Antibody Fv variants against a gammaproteobacterial NTP-binding protein

Target, the NTP-binding protein or one domain of it: MTKRPERAPRTIALRGDLTAREVPGRYAESLAWRRANALPVAVDLAGVGRTDSSVLALLLEWQAWAHASGTAIEFHNPPAALKTFASLSAASPLLGWPEDTPASQG

Starting Fv, heavy and light variable domains: VH: QVQLVESGGGSVQPGRSLRLSCEASGFTFSDYYMHWVRQPPGKGLEWVSSISTDGGRTAYADSVKGRFTISRDNARNSLYLQMNSLRLEDTAFYYCAKEDEDDDGFTYYLGYWGQGTLVTVSS VL: QSVLTQPPSASGTPGQRVTISCSGSSSNIGSSDVYWYQQLPGTAPKLLIYRDDERASGVPDRFSGSRSGTSASLAISGLRSEDEADYYCAAIDFSSGAGFVFGTGTKVTVL

Backbone model:
């Protein structure tokens, strides 16, 4: 019944627009995971629609929580725009993404 | 009540094409990802394809990439699977499945399934 | 394509406990929640367990799920004749994108 009410699923899927409008709400929801010390092990980004650079702050914060707990989160299927933002911000290694080049978008 | 009714199955020769349809009712079709899953007679389940709510994002099993195309018509509450270049190993029951989410909105699973339509590929 | 490995069959007498294993890898069970589906003879699959150990609506508490590392298990306690079915585990597999993968299936027979 109340078993693991605040634990994250092992994989979470982010879907729809994920911009500065949505990011604060997603962050607030994730604080329960931090308090329970029960983070996801993977995040699926395949369903993300419109996005902006605020998403990087969210994903990097989650990765920082994971690293503090001695683990890491896998971020899968990022949209091309988000990979570009990460490359421009030198964040790609922290998110586990290959260095982006103009010929490799997609 | 959620209902999913598949149609368009039949017998065809290798190399030919078929188009499957799934008519949905009992829920707001445009709010949910939809999936195709297949099952060869007497064998196990194999995920085939998925499509996002507006049809803008699709995914395919490696075994069908380049040959099968998933699509949807939200005005008609219909899901489709165009199957080209059919092979013997595509013989299966094909199920239409509705994705559901758990209470926290982060996790998704195949909550409702149709009864399937049989595709037989034989010479 | 990736598959999750299950024993092909399991059996028990009424009232017994039957356990079905599901073996995967770090790219699927290790990174994904595990789901279990029941397929009664001649019918479509039905969701039984989601999020590793949560029962779907209407599923009796004699069905339970668990996970350890890259493996999962479904247990049926108090086995009944209506439990005779095929059982499939499922997970998301990230090694070739993010699609569902199913187990090879286990036929449960009630003796």
């Amino acid at each position: 019944m109340t078993k693991r009410p605040e634990r994250a699923p092992r994989t979470i899927a982010l879907r729809g627009d994920l911009t500065a409008r949505e990011v604060p709400g997603r962050y607030a929801e994730s604080l329960a995971w931090r308090r329970a010390n029960a983070l996801p092990v993977a995040v699926d980004l395949a369903g993300v629609g419109r996005t902006d650079s605020s998403v990087l702050a969210l994903l990097l914060e989650w990765q920082a929580w994971a690293h503090a707990s001695g683990t890491a989160i896998e971020f899968h299927n990022p949209p091309a725009a988000l990979k570009t933002f990460a490359s421009l911000s030198a964040a790609s290694p922290l998110l586990g993404w290959p260095e982006d080049t103009p010929a490799s978008q997609g | 009540q959620v209902q999913l009714v598949e149609s368009g199955g039949g017998s065809v020769q290798p190399g030919r094409s078929l188009r499957l349809s799934c008519e949905a009712s009992g829920f707001t079709f445009s709010d949910y990802y939809m999936h195709w899953v297949r099952q060869p007679p007497g064998k196990g389940l194999e995920w085939v394809s998925s499509i996002s709510t507006d049809g803008g994002r699709t995914a395919y099993a490696d075994s069908v990439k380049g040959r099968f195309t998933i699509s949807r018509d939200n005005a008609r509450n219909s899901l489709y699977l165009q199957m080209n270049s059919l092979r013997l190993e595509d013989t299966a029951f094909y199920y239409c499945a509705k994705e559901d989410e758990d209470d926290d909105g982060f996790t998704y699973y195949l909550g409702y399934w149709g009864q399937g339509t049989l595709v037989t590929v034989s010479s | 394509q990736s598959v999750l490995t299950q024993p092909p069959s399991a059996s028990g007498t009424p009232g017994q406990r039957v356990t079905i294993s599901c073996s995967g890898s770090s790219s699927n069970i290790g990174s994904s929640d595990v789901y279990w589906y029941q397929q009664l003879p001649g019918t479509a699959p039905k969701l039984l367990i989601y999020r590793d150990d949560e029962r779907a609506s209407g599923v009796p508490d004699r069905f339970s799920g668990s996970r350890s590392g890259t493996s999962a298990s479904l247990a049926i306690s108090g086995l009944r004749s209506e439990d005779e079915a095929d059982y499939y585990c499922a997970a998301i597999d990230f090694s070739s994108g993010a699609g569902f993968v199913f187990g090879t299936g286990t036929k449960v027979t009630v003796l």

The site centred on the target strand from Arg10 to Leu14, its flanking loops, neighbouring strands and a helix bearing Arg26, Glu29 and Trp33. Heavy CDR-H3 lay against the strand and helix, while light CDR-L1 met target Arg10 and Thr11. Numbering is sequential along each chain, not an antibody scheme. Every structure and binding verdict here came from computation rather than experiment. The starting Fv was the initial working design, and each variant was made from and compared with the working design of the time.

Variant 1. Heavy p.Phe106Met replaced a CDR-H3 ring that packed against target Ile12, Leu14, Arg26, Glu29 and Trp33 and made a backbone hydrogen bond with Ala13. It left predicted binding essentially as it was and was not kept. Methionine retained Ile12, Trp33 and the backbone bond, which apparently sufficed.

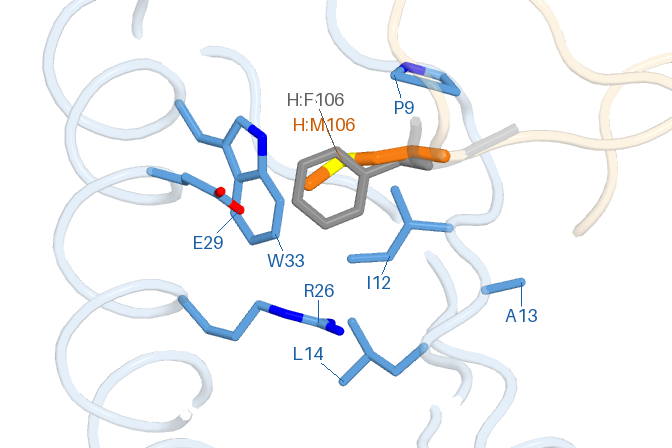
Heavy p.Phe106Met by target Ile12, Ala13 and Trp33, with the old side chain gray, the new one orange and target residues blue. In every panel, a dashed line is a polar contact in that particular model; the description keeps to bonds found in a majority of the models.

Variant 2. Heavy p.Arg57Tyr changed a CDR-H2 arginine that hydrogen-bonded to the backbone of target Ala46 and Val48 and rested on Gly47. With it installed, the Fv was a predicted equivalent, and the working design stood. Tyrosine only packed on Ala46, while heavy Phe106 gained target Pro9. The hydrogen bonds seemed replaceable.

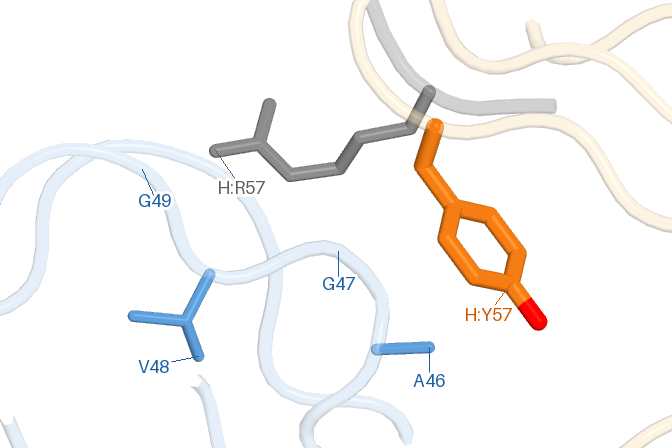
Heavy p.Arg57Tyr by target Ala46, Gly47 and Val48.

Variant 3. Light p.Ile29Leu altered a CDR-L1 residue that only grazed target Arg10. Predicted binding was preserved, and the substitution was not adopted. Leucine grazed Arg10 too, as suited an exchange of isomers at the interface's margin.

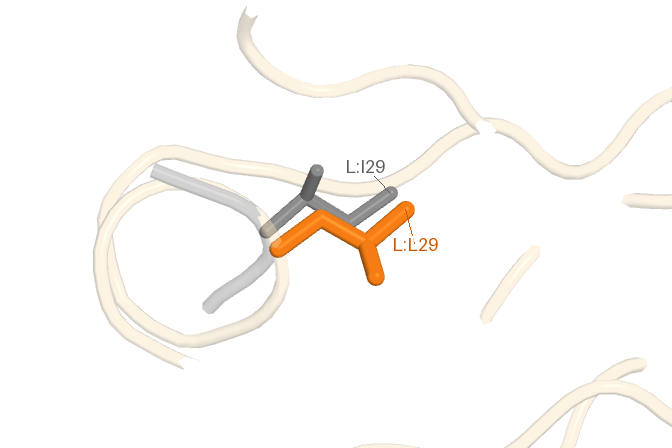
Light p.Ile29Leu, with no target residue near enough to draw.

Variant 4. Light p.Ala98Tyr enlarged a CDR-L3 residue that brushed target Asp44 and Asn77. The computed call was no real difference, so isolated alanine-to-tyrosine was not retained. Tyrosine found no lasting contact, but the pose shifted. Heavy Asp104, Gly105 and Phe106 gained target Arg10, Arg26 and Ser30 respectively, while light Gly30 and Asp33 lost hydrogen bonds to Arg10 and heavy Thr107 left Pro9. Gains and losses may have cancelled.

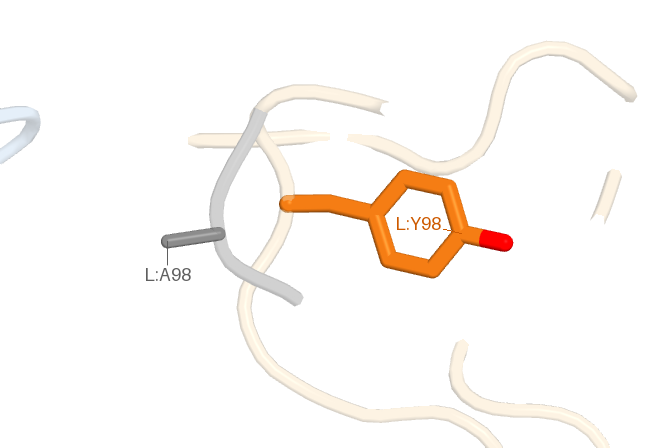
Light p.Ala98Tyr, the old binder overlaid on the new pose, with no target residue near enough to draw.

Variant 5. Heavy p.Tyr108Leu was paired with light p.Asp52Asn. The CDR-H3 tyrosine had packed on target Ala13 and Arg15, and the CDR-L2 aspartate had skimmed Arg7 and Arg10. Predicted binding worsened sharply, and the pair was dropped. No reliable pose emerged. Losing the ring or a negative charge near the arginines could each have mattered.

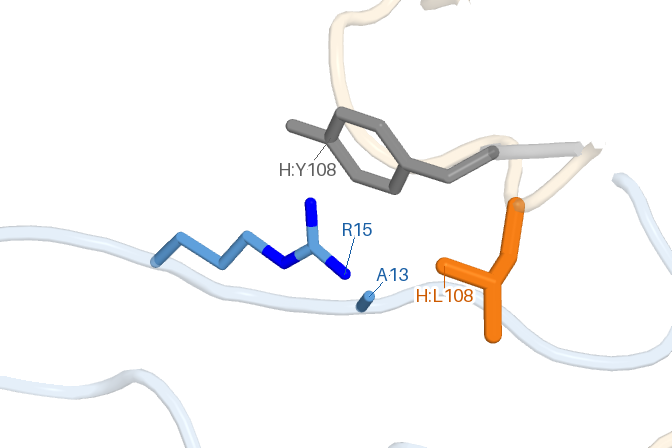
Heavy p.Tyr108Leu, overlaid on the earlier pose, by target Ala13 and Arg15.

Variant 6. Heavy p.Tyr33Arg and light p.Gly97Tyr replaced a CDR-H1 ring resting on target Arg15 and a CDR-L3 glycine barely reaching Asn77. Together they greatly reduced predicted binding and were discarded. The complex could not be modelled with confidence. Arginine facing Arg15 might have been repelled, or the glycine site might have lacked room for tyrosine.

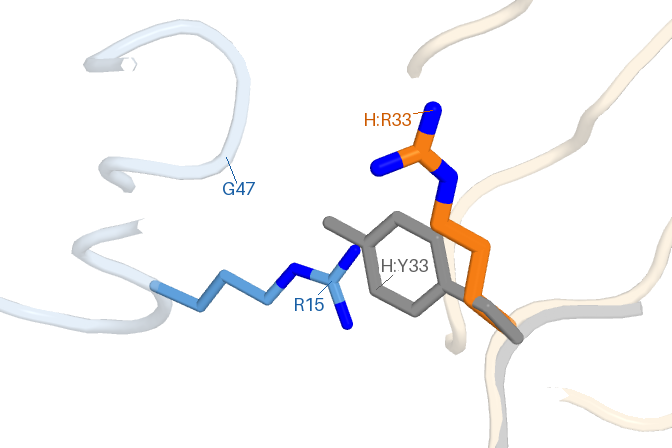
Heavy p.Tyr33Arg, overlaid on the earlier pose, by target Arg15 and Gly47.

Variant 7. Heavy p.Tyr108Ile came with light p.Ser31Leu. The tyrosine had covered target Ala13 and Arg15, and the CDR-L1 serine had hydrogen-bonded to Glu74 and, through its backbone, to Thr11. The Fv was predicted to bind comparably, and neither was kept. Isoleucine held both packing partners, and leucine kept the Thr11 bond while leaning on Glu74. Heavy Tyr33 gained target Gly47, and heavy Arg57 gained Ala46 and Asn77. A ring at heavy 108 was apparently not essential here.

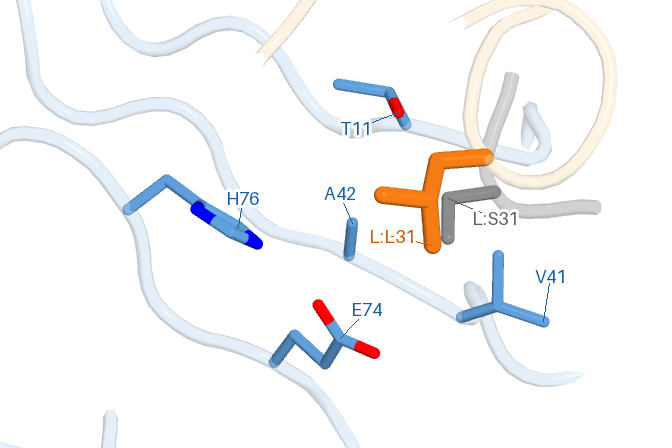
Light p.Ser31Leu by target Thr11, Glu74 and His76.

Variant 8. Heavy p.Phe106Asp put an acid in place of the ring lying between the target's strand and helix. Predicted binding was roughly preserved, and the working design stayed. Aspartate lost the ring's packing and the Ala13 backbone bond, but touched target Pro9 and formed a salt bridge with Arg26, which perhaps compensated.

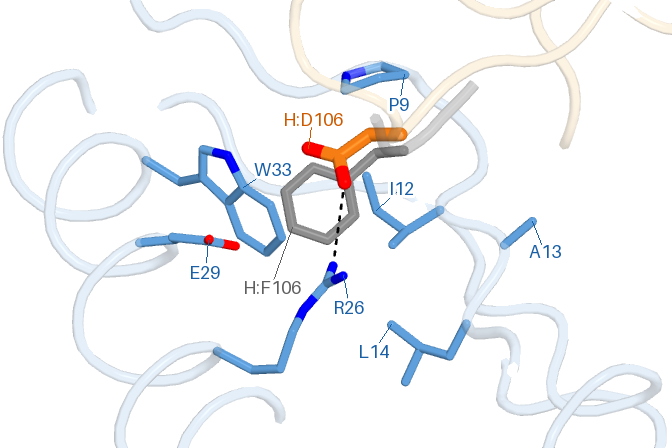
Heavy p.Phe106Asp by target Pro9, Ala13, Arg26 and Trp33.

Variant 9. Heavy p.Phe106Gln and light p.Asp52Tyr changed that same ring and the aspartate lying loosely by target Arg7 and Arg10. The computed call was far worse, and both were rejected. No dependable pose was found. Heavy 106 had accepted methionine and aspartate, and variant 5 had also lost light Asp52, so suspicion fell on that loss, though it was never tested alone.

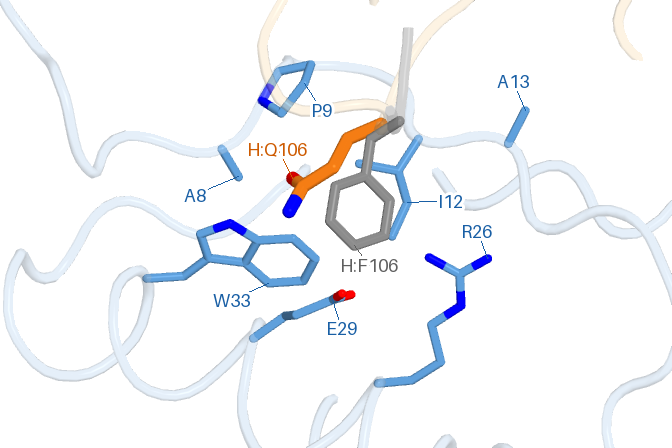
Heavy p.Phe106Gln, overlaid on the earlier pose, by target Ile12, Arg26 and Trp33.

Variant 10. Light p.Ser31Arg and light p.Ile92Trp replaced the serine bonded to target Thr11 and Glu74 and a CDR-L3 isoleucine with no lasting target contact. Predicted binding improved, and this became the working design. Arginine formed a salt bridge with Glu74 and added a backbone-to-backbone bond with Thr11, while tryptophan stayed off the target. Heavy Arg57 gained target Ala46, and light Phe94 lost His76. The charge pair was a plausible cause, but an indirect effect of tryptophan could not be excluded.

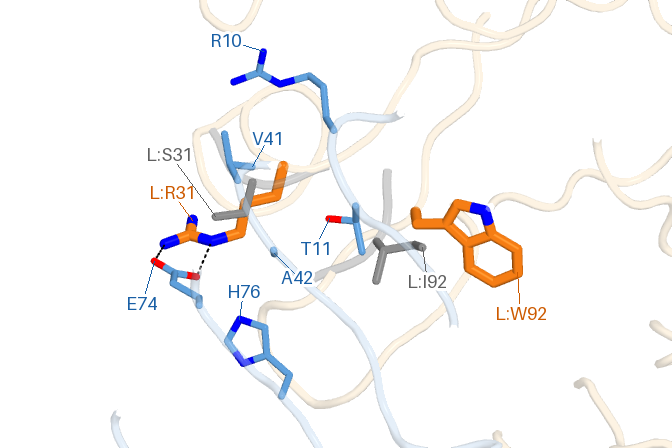
Light p.Ser31Arg and p.Ile92Trp, with target Thr11, Glu74 and His76.

Variant 11. Heavy p.Tyr108Pro and light p.Arg31Pro removed the ring on target Ala13 and Arg15 and the arginine holding Thr11 and Glu74. They cut predicted binding severely and were set aside. No credible pose remained. Proline lacks an amide hydrogen and restricts the backbone, so it could have broken the Thr11 pairing or distorted either loop.

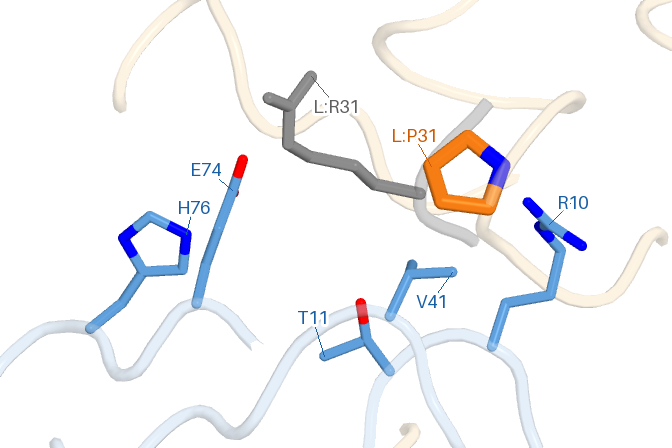
Light p.Arg31Pro, overlaid on the earlier pose, by target Thr11 and Glu74.

Variant 12. Heavy p.Asp103Ile and heavy p.Tyr108Trp changed a CDR-H3 aspartate grazing target Arg4 and the tyrosine on Ala13 and Arg15. With both installed, the Fv was a predicted inferior binder and was not kept. Isoleucine made no stable contact, and tryptophan packed on the same partners as tyrosine. The contacts did not explain the decline.

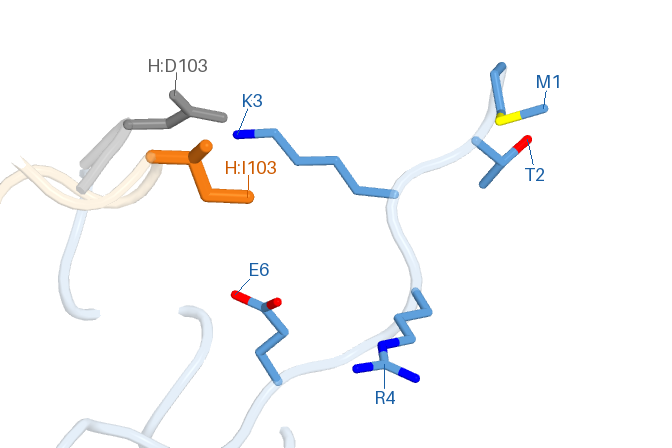
Heavy p.Asp103Ile by target Lys3, Arg4 and Glu6.

Variant 13. Heavy p.Tyr108Glu was combined with light p.Asp33Lys. The tyrosine had rested on target Ala13 and Arg15, and the CDR-L1 aspartate had packed on Pro9 and hydrogen-bonded to the Arg10 backbone. Predicted binding was badly impaired, and the pair was dropped. The pose was unresolved. Lysine may have been repelled by Arg10, or glutamate may have packed poorly on Ala13.

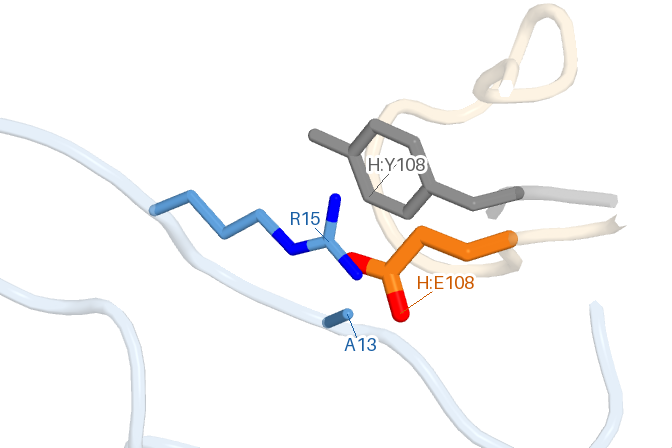
Heavy p.Tyr108Glu, overlaid on the earlier pose, by target Ala13 and Arg15.

Variant 14. Heavy p.Asp104Arg and heavy p.Tyr108Ile replaced a CDR-H3 aspartate brushing target Glu29 and the ring on Ala13 and Arg15. The computed call was much worse, and neither was retained. No trustworthy pose resulted. Isoleucine had been tolerated in variant 7, albeit in another background, which pointed tentatively to the charge reversal against an arginine-rich surface.

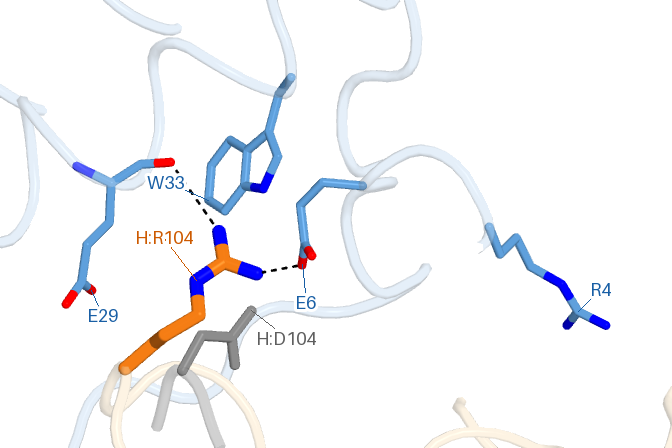
Heavy p.Asp104Arg by target Arg4, Glu29 and Trp33.

Variant 15. Light p.Arg51Gln changed a CDR-L2 arginine that packed on target Pro5 and Pro9 and hydrogen-bonded with Arg7, close to its like charge. Predicted binding improved, making this the working design. Glutamine kept a backbone bond to Arg7. Heavy Asp102 and Asp104 gained salt bridges to target Arg10, and heavy Phe106 reached Ser30. Heavy Thr107 and light Asp33 left Pro9, and light Gly30 lost its Arg10 bond. Relief of charge repulsion probably let the interface settle more favourably.

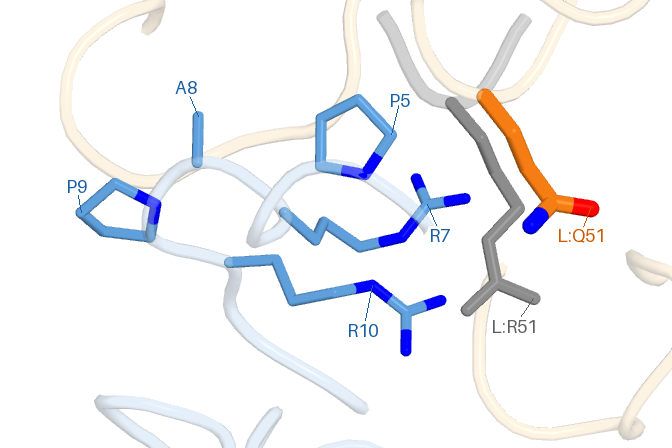
Light p.Arg51Gln by target Pro5, Arg7, Pro9 and Arg10.

Variant 16. Heavy p.Asp102Ser and heavy p.Asp103Ser replaced CDR-H3 aspartates, the first salt-bridged to target Arg10 and the second without a lasting partner. The pair boosted predicted binding and entered the working design. Neither serine held the target, so the contacts did not account for the gain. Thinning a crowded acidic run may have eased repulsion within the loop while heavy Asp104 still served Arg10.

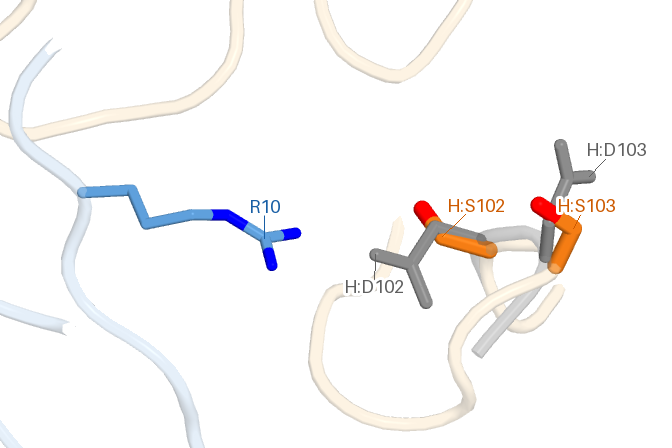
Heavy p.Asp102Ser and p.Asp103Ser, with target Arg10.

Variant 17. Heavy p.Phe106Tyr added a hydroxyl to the ring packed against target Ile12, Leu14, Arg26, Glu29, Ser30 and Trp33. With it installed, the Fv was a far inferior binder by prediction, and phenylalanine stayed. Tyrosine kept the Ala13 backbone bond and hydrogen-bonded to Glu29, but the pose shifted and Ser30 was lost. Heavy Gly105 lost target Arg26, and heavy Thr107 lost Arg10 and Ile12. Unlike the smaller residues tolerated earlier, the lengthened rigid ring may have displaced the loop.

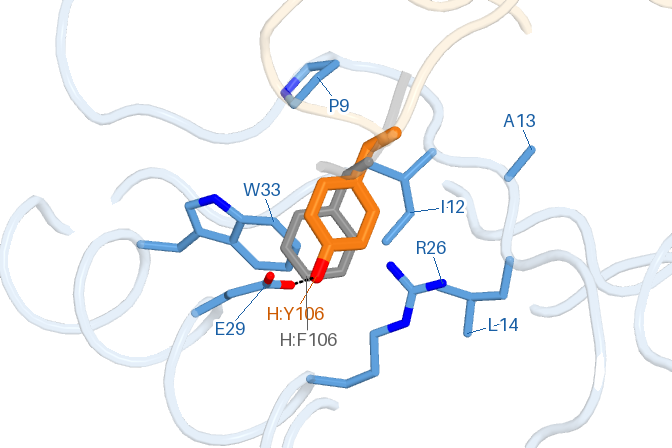
Heavy p.Phe106Tyr by target Ile12, Arg26, Glu29 and Trp33.

The best design was variant 16, carrying light p.Ser31Arg, p.Arg51Gln and p.Ile92Trp with heavy p.Asp102Ser and p.Asp103Ser. It was predicted to bind far better than the start, with a confidently modelled interface.

Final Fv: VH: QVQLVESGGGSVQPGRSLRLSCEASGFTFSDYYMHWVRQPPGKGLEWVSSISTDGGRTAYADSVKGRFTISRDNARNSLYLQMNSLRLEDTAFYYCAKEDESSDGFTYYLGYWGQGTLVTVSS VL: QSVLTQPPSASGTPGQRVTISCSGSSSNIGRSDVYWYQQLPGTAPKLLIYQDDERASGVPDRFSGSRSGTSASLAISGLRSEDEADYYCAAWDFSSGAGFVFGTGTKVTVL

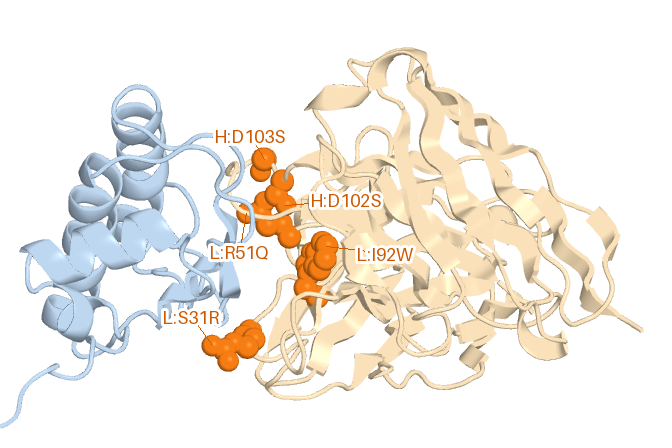
The final complex, target pale blue and binder pale orange, with side chains differing from the start as orange spheres.

The predictions favoured backbone pairing with the target strand, from light 31 to Thr11 and heavy 106 to Ala13. Arginine at light 31 suited target Glu74. Phenylalanine at heavy 106 fitted between target Ile12 and the helix, although methionine and aspartate did about as well in the starting Fv. Target Arg15 was held by the rings of heavy Tyr33 and Tyr108 and the acid of heavy Glu99, and heavy Arg57 bonded, replaceably, to the Ala46 loop.

Around target Arg7 and Arg10, the predictions favoured neutral glutamine at light 51 and well-placed acids at heavy 104 and light 33, with serines serving better than the aspartate pair at heavy 102 and 103. They disfavoured tyrosine at heavy 106. On weaker evidence from paired substitutions, they also argued against new positive charges facing the target's arginines, loss of light Asp52, and proline at light 31 or heavy 108.